How does a small protein grip a helical surface where exposed leucines lie among charged and polar side chains? It has to cover the nonpolar groups while compensating any polar group it takes out of water. That is the problem posed by this site on L-dopachrome isomerase from Opitutae.

The target sequence: MPLLQVTSNLQLTDSERSNCLLTLSKAIAELLGKKESYVMTSWTSAKMTMGGTEAPCIYLDLQSIRLPEDAPKQLTPELCERVRLTTDIQADRIYINYQDAAPTHWGWNGKTFA

The starting design, a minibinder of 63 residues: GPLTPEERAEAEAELRSARRYALSVYNAYNNVEAKSPEGKRLLAEIRKQYRIIQAIRARLAQN

Co-folded model of the target and the binder:
């Protein structure tokens, strides 16, 4: 039940943002072994700096119930590659935060996963 | 070395064309299953197009 929130200062067209989000969605589903129908992604455009500069950067926040302990290690290189392929933002300007959510705190379809 | 104005214009046109094609490949990829033979082929094509685009960008950045 992954949610990936993407925040970036990169100016993209609607199609470019969609391609980035959908490519990341496929990667998450494949690597976590979950159906893509359970993956949600979103894009937020923001004024941002990293390292004291406004050069393009991107923040990924991935939250999921039952996130495997080794998932961040497995996901990070693949998510960075998909960002690079779709936005040209290099890995040293990408932050990714991972949060393992308790099933009792994740609601879907009118219920929690408790 | 630095590109002439004509060489720069040609490289910029190549870049626009390569990016348009890459977007079409991304769109096709997003419409198929990632693990299907077509999905794997399209992802490989995306990776190829990124290398082509980066080569053009390197030419445009040369001083």
């Amino acid at each position: 039940m992954p949610l990936l929130q993407v925040t970036s200062n990169l100016q993209l067209t609607d199609s470019e943002r969609s391609n980035c989000l959908l490519t990341l969605s496929k990667a998450i589903a494949e690597l976590l072994g979950k159906k893509e129908s359970y993956v949600m992604t979103s894009w937020t455009s923001a004024k941002m700096t990293m390292g004291g500069t406004e050069a393009p950067c991107i923040y990924l926040d991935l939250q999921s119930i039952r996130l495997p302990e080794d998932a961040p290690k497995q996901l990070t290189p693949e998510l960075c590659e998909r960002v690079r392929l779709t936005t040209d933002i290099q890995a040293d300007r990408i932050y990714i935060n991972y949060q393992d959510a308790a099933p009792t705190h994740w609601g879907w379809n009118g219920k929690t996963f408790a | 070395g630095p590109l002439t104005p004509e060489e720069r214009a040609e490289a910029e046109a190549e870049l626009r064309s390569a990016r348009r094609y890459a977007l079409s490949v991304y769109n096709a990829y997003n419409n198929v299953e990632a693990k299907s033979p077509e999905g794997k082929r399209l992802l490989a094509e995306i990776r190829k197009q990124y290398r082509i685009i980066q080569a053009i960008r390197a030419r445009l950045a040369q001083n």

All structures here are modeled, and every effect on binding is predicted rather than measured. Each step makes one replacement in the binder and compares it with the baseline, the best design so far.

Is Asn30 to Val better, worse or a tie?

Prediction: worse. Asn30, in the binder's first helix, hydrogen-bonds to target Asn19 and rests against target Leu22. Valine's side chain cannot make that bond, which may be why the variant has no reliable bound model. Asn30 stays.

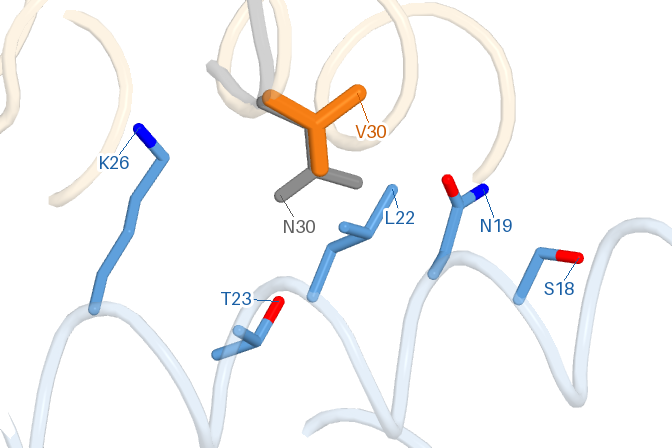
Asn30 to Val, with the old side chain gray, the new one orange, and target residues including Asn19 and Leu22 blue. These views use one predicted model apiece and draw its polar contacts as dashes; the text follows the consensus of the predictions, so the two can differ.

How should we characterise binding after Leu23 to Asn?

Prediction: impaired. Leu23, also in the first helix, lies against target Glu16. Even glutamate has a nonpolar stem, which a polar asparagine probably covers less well. The variant's placement is uncertain, and leucine is kept.

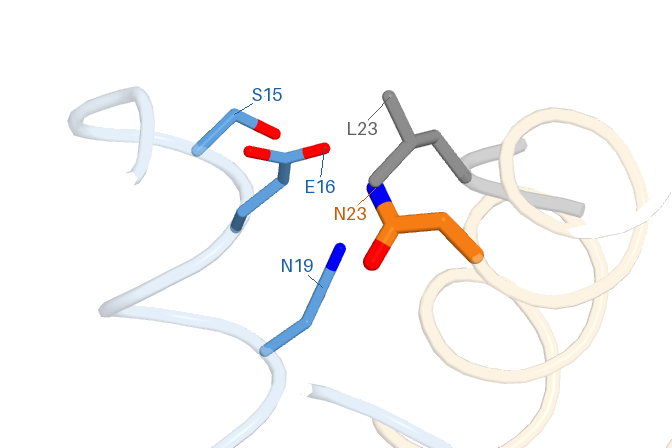
Leu23 to Asn, beside target Ser15, Glu16 and Asn19.

Is Arg47 to Asn worth synthesizing for tighter binding?

Prediction: no, it probably binds worse. From the second helix, Arg47 forms salt bridges with target Glu78 and Glu81 and touches Leu85, despite the target's positive Arg82 nearby. Asparagine has neither the charge nor the reach, a plausible reason why no convincing complex emerges.

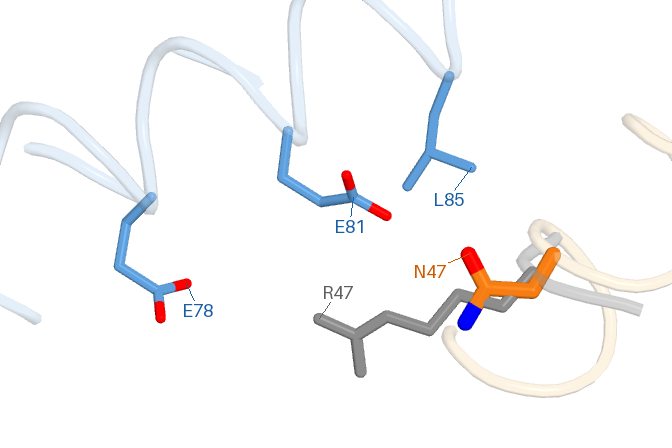
Arg47 to Asn, with target Glu78, Glu81 and Leu85.

Would Tyr50 to Phe disrupt binding?

Prediction: yes, binding suffers. Tyr50, in the second helix, lies across target Arg84 and Leu85 and hydrogen-bonds to target Asp88 and Gln90. Phenylalanine keeps the ring but cannot be placed with confidence, suggesting that the hydroxyl matters in this baseline.

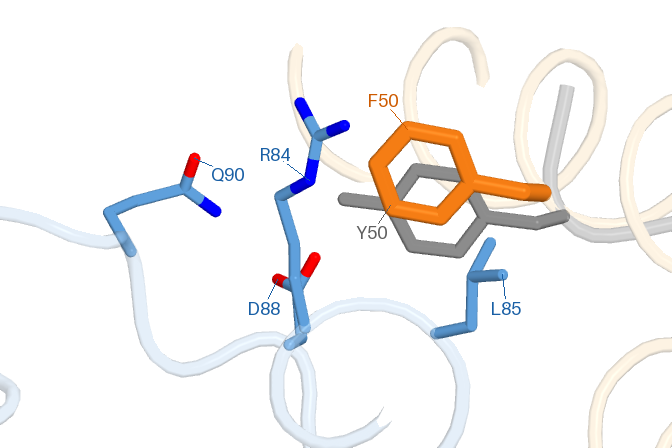
Tyr50 to Phe, with target Arg84, Leu85, Asp88 and Gln90.

Which tag fits Gln54 to Glu: better, worse or tie?

Prediction: worse. Gln54, in the second helix, has no lasting contact with the target, and the variant has no dependable pose, so contacts do not explain the result. Repulsion from target Asp88 is only a possibility.

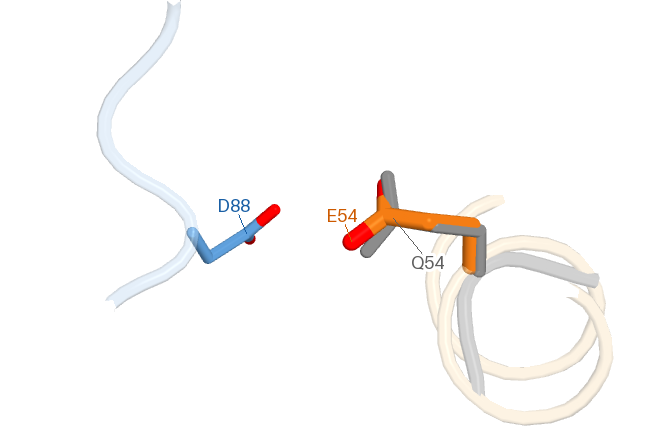
Gln54 to Glu, laid onto the earlier design's pose, with target Asp88.

What is the binding outcome of Asn30 to Tyr?

Prediction: impaired binding. A large ring replaces the small amide beside target Asn19 and Leu22, and the bound arrangement becomes unclear. Since valine also loses, the position seems to need both compact size and hydrogen bonding.

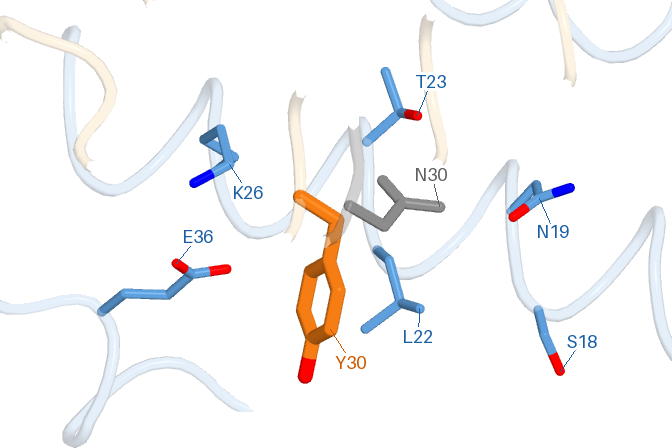
Asn30 to Tyr, with target residues including Asn19, Leu22 and Lys26.

If we want tighter binding, is Arg47 to Lys worth making?

Prediction: no, it likely binds more weakly. The charge survives, yet no trustworthy pose results. Arginine's broad guanidinium group may span target Glu78 and Glu81 in a way that lysine's single amino group cannot.

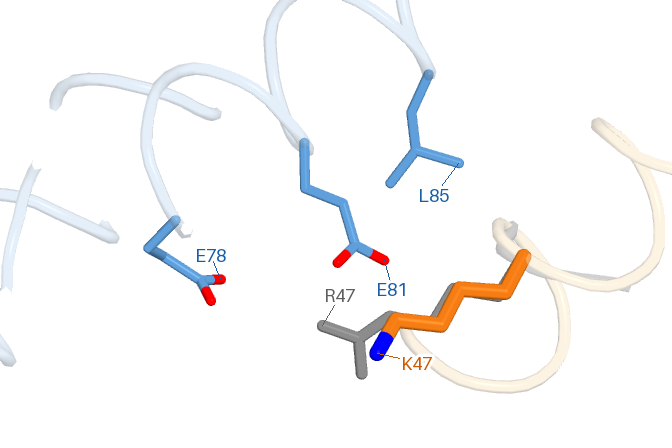
Arg47 to Lys, near target Glu78, Glu81 and Leu85.

Does Tyr29 to Glu disrupt binding?

Prediction: yes. Tyr29, in the first helix, leans on target Lys26 and hydrogen-bonds to target Arg82. An acid looks attractive beside those positive residues, but the variant's position is unresolved. The ring's surface and reach are probably worth more than the charge.

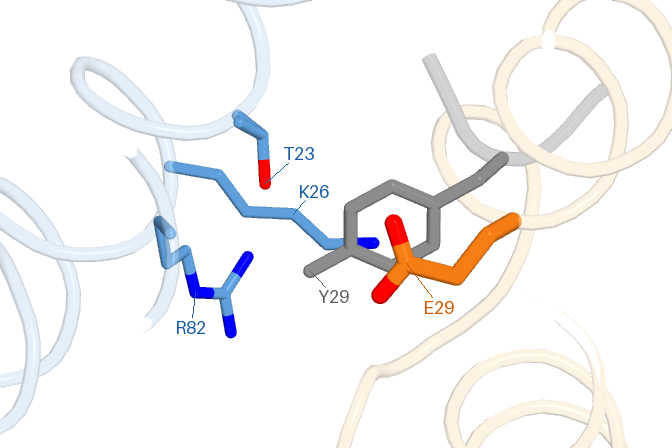
Tyr29 to Glu, with target Thr23, Lys26 and Arg82.

Does Ala34 to Glu come out better, worse or tied?

Prediction: worse. Ala34, in the loop between the binder's helices, touches target Lys26. Glutamate may be too bulky here, or be repelled by target Glu30, though there is no firm model to tell us. The starting design is still the baseline.

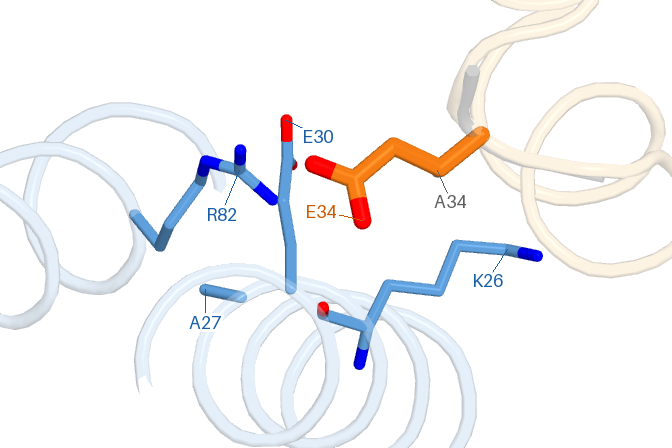
Ala34 to Glu, laid onto the earlier design's pose, with target Lys26, Ala27, Glu30 and Arg82.

How does binding respond to Ile53 to Gln?

Prediction: it improves. Neither side chain at this second-helix position makes steady contact with the target, so the contacts offer no explanation. Glutamine may simply suit a site facing water. Gln53 joins the baseline.

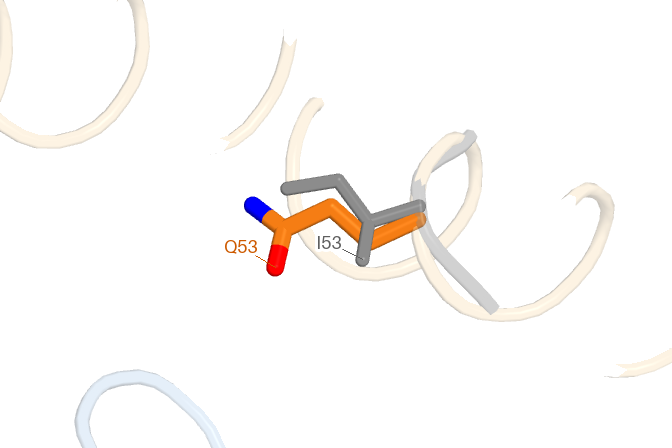
Ile53 to Gln, with no target residue close enough to draw.

Does Tyr50 to Asp merit synthesis as a tighter binder?

Prediction: no, it probably binds worse. In this baseline, tyrosine covers target Arg84, Leu85 and Asp88 and hydrogen-bonds to Asp88 and Gln90. Aspartate yields no credible pose, perhaps because it removes the ring and brings a like charge toward Asp88.

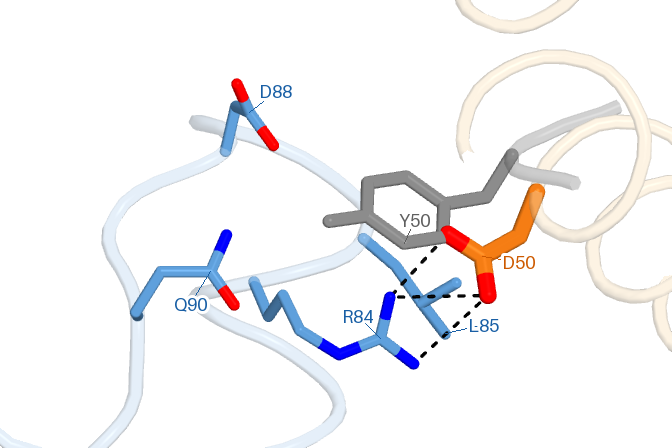
Tyr50 to Asp, with target Arg84, Leu85, Asp88 and Gln90.

Would Arg47 to His disturb binding?

Prediction: yes, binding is disrupted. Arg47 now pairs with target Glu81 and touches target Leu85, whereas the histidine variant cannot be reliably positioned. Histidine is shorter and mostly neutral. Taken with asparagine and lysine, it points to a need for arginine's length, charge and shape together.

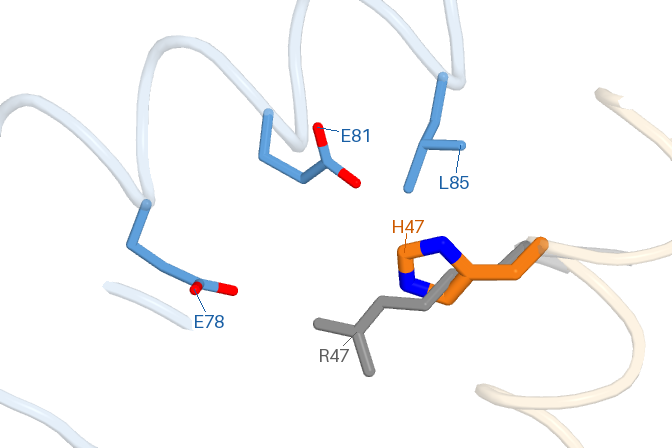
Arg47 to His, beside target Glu78, Glu81 and Leu85.

Better, worse or tie for Tyr26 to His?

Prediction: roughly a tie. Tyr26, in the first helix, touches target Asn19 and Thr86 and hydrogen-bonds to the backbone of target Leu85. Histidine keeps only the Asn19 contact, while binder Tyr29 gains a hydrogen bond to target Arg82. Either that compensates, or the lost contacts contribute little. The baseline keeps tyrosine.

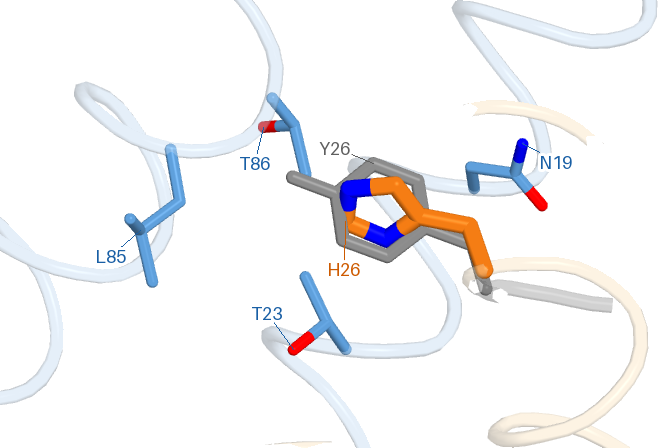
Tyr26 to His, with target Asn19, Thr23, Leu85 and Thr86.

How would we describe binding with Ile46 to Met?

Prediction: improved. Both residues reach from the second helix to target Leu85, so the gain involves no new partner. Unbranched, flexible methionine may fit the leucine more closely, and it generally suits helices well. Met46 is carried forward with Gln53.

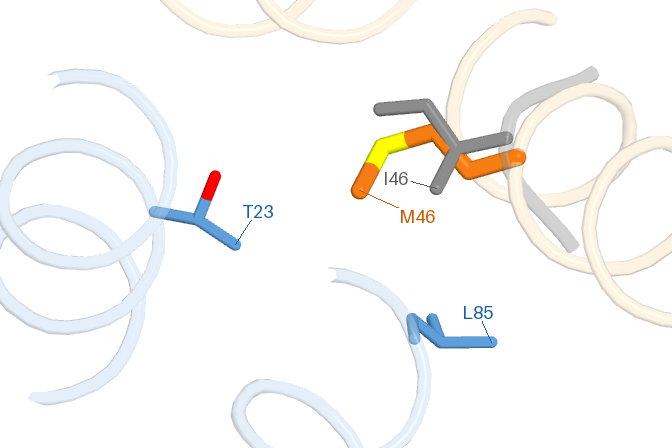
Ile46 to Met, with target Thr23 and Leu85.

With Met46 in place, is Tyr50 to Asp worth making for tighter binding?

Prediction: no, weaker binding is likely. This time the model shows aspartate forming a salt bridge with target Arg84 and touching target Leu85, without tyrosine's hydrogen bonds to Asp88 and Gln90. Binder Tyr26 gains contact with Leu85 and binder Arg47 pairs with target Glu78, but binder Arg19 loses its bridge to target Glu16. The gains apparently fall short of the losses, and Tyr50 stays.

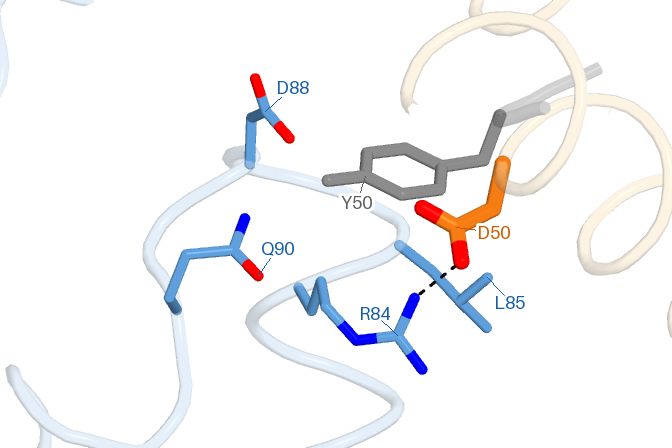
Tyr50 to Asp, among target Arg84, Leu85, Asp88 and Gln90.

Would binding be disrupted by Tyr50 to Ile?

Prediction: yes, severely. Isoleucine offers neither a flat ring for target Arg84 and Leu85 nor a hydroxyl for target Asp88 and Gln90, and no clear binding mode appears. Given the phenylalanine and aspartate results, tyrosine's value seems to lie in having both.

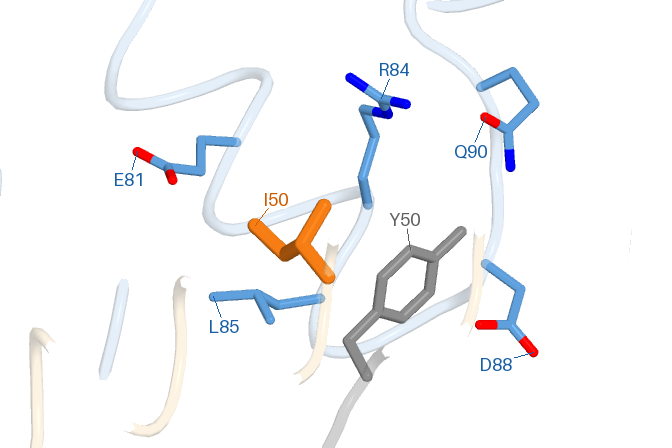
Tyr50 to Ile, with target Glu81, Arg84, Leu85, Asp88 and Gln90.

Should Tyr26 to Val be tagged better, worse or tie?

Prediction: better, by a large margin. Valine gives up tyrosine's contact with target Asn19 and its hydrogen bond to the Leu85 backbone, and nestles against target Thr23, Leu85 and Thr86. A small nonpolar side chain suits their methyl groups.

Other contacts move too. Binder Arg19 leaves target Glu16 to lie against target Asp88, forming a salt bridge with it and a hydrogen bond to the backbone of target Arg84. Binder Leu43 parts from target Arg82, and binder Arg47 from Leu85. Removing the ring plausibly lets the binder settle differently. Val26 enters the baseline.

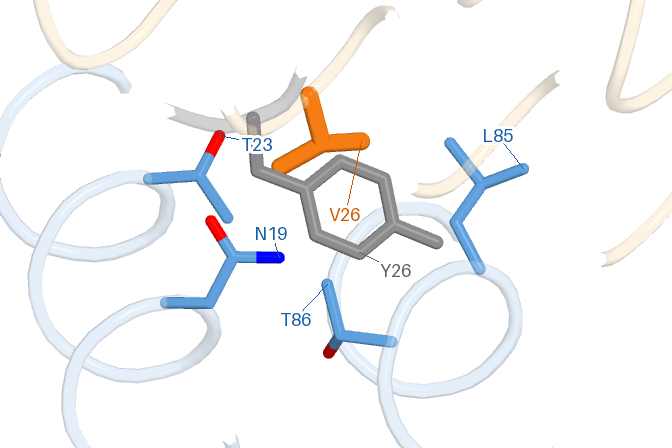
Tyr26 to Val, with target Asn19, Thr23, Leu85 and Thr86.

What happens to binding with Ala34 to Ser?

Prediction: essentially unchanged. Alanine now only grazes target Lys26, and serine just brushes target Lys26 and Glu30. This loop position seems to accept another small residue, although glutamate fares worse on the earlier baseline. Ala34 is retained.

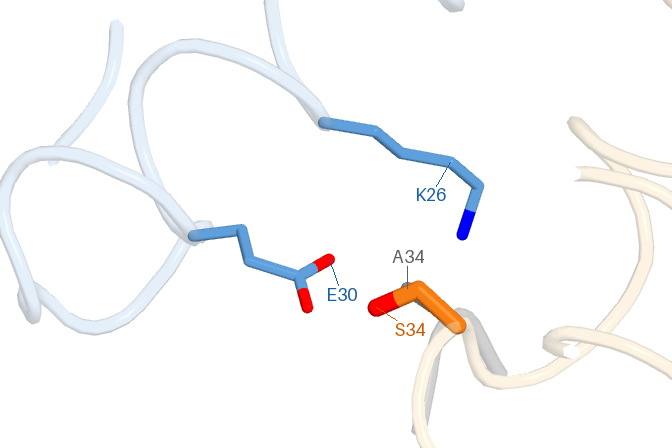
Ala34 to Ser, near target Lys26 and Glu30.

Is Arg19 to Asp worth synthesizing if the goal is tighter binding?

Prediction: no, it probably binds worse. Arg19, in the first helix, holds target Asp88 and the Arg84 backbone, while the short, negative aspartate finds no steady partner. Binder Leu23 shifts from target Thr86 to Glu16 and Asn19, binder Val26 trades target Thr23 for Asn19, and binder Met46 loses target Arg82. Arginine thus appears to help position the binder, and it stays.

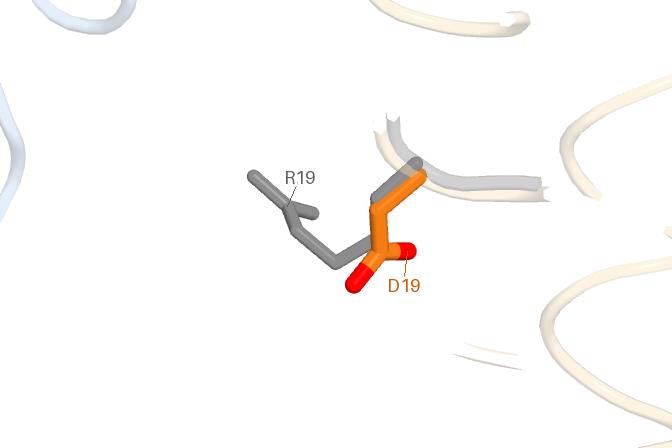
Arg19 to Asp, with the old binder laid onto the new pose and no target residue near enough to draw.

The best design overall carries Ile53 to Gln, Ile46 to Met and Tyr26 to Val. It is predicted to bind far better than the start, and its interface is modeled with confidence.

Its sequence: GPLTPEERAEAEAELRSARRYALSVVNAYNNVEAKSPEGKRLLAEMRKQYRIQQAIRARLAQN

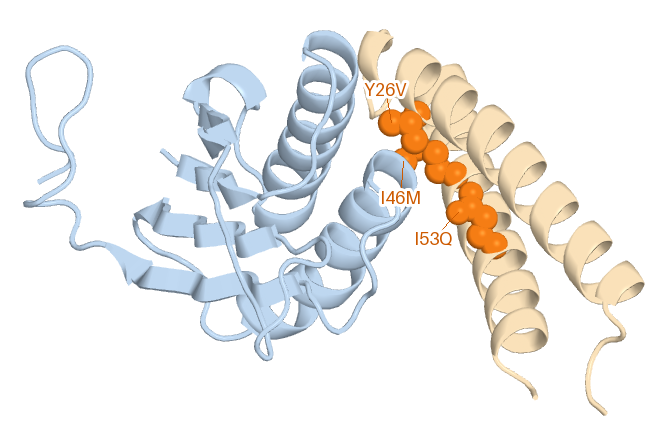
The whole final complex, with the target pale blue, the binder pale orange and the side chains that differ from the start as orange spheres.

What, then, does this target want? At the center, the predictions favor nonpolar side chains that fit closely: a small valine at binder position 26 against target Thr23, Leu85 and Thr86, methionine at 46 against target Arg82 and Leu85, and leucine at 23 against target Thr86. They favor asparagine at 30, hydrogen-bonded to target Asn19 and the Thr23 backbone. They also favor tyrosines at 29, on target Lys26, and at 50, on target Glu81, Arg84 and Leu85, although Tyr50's earlier hydrogen bonds are absent from the final model.

Around that center, the predictions favor arginines that reach the target's acids, with position 19 pairing with Asp88 and position 47 with Glu78. Binder Arg57 also pairs with Asp88, but is untested. Away from the contacts, glutamine is preferred to isoleucine at 53.

The choices to avoid, on these predictions, are an aromatic ring at binder position 26, trading Asn30, Arg47 or Tyr50 for residues that keep only part of their chemistry, and acids at 19, 29, 34, 50 or 54. A nearby positive charge on the target is not enough reason to add a negative one, because the side chain must also fit.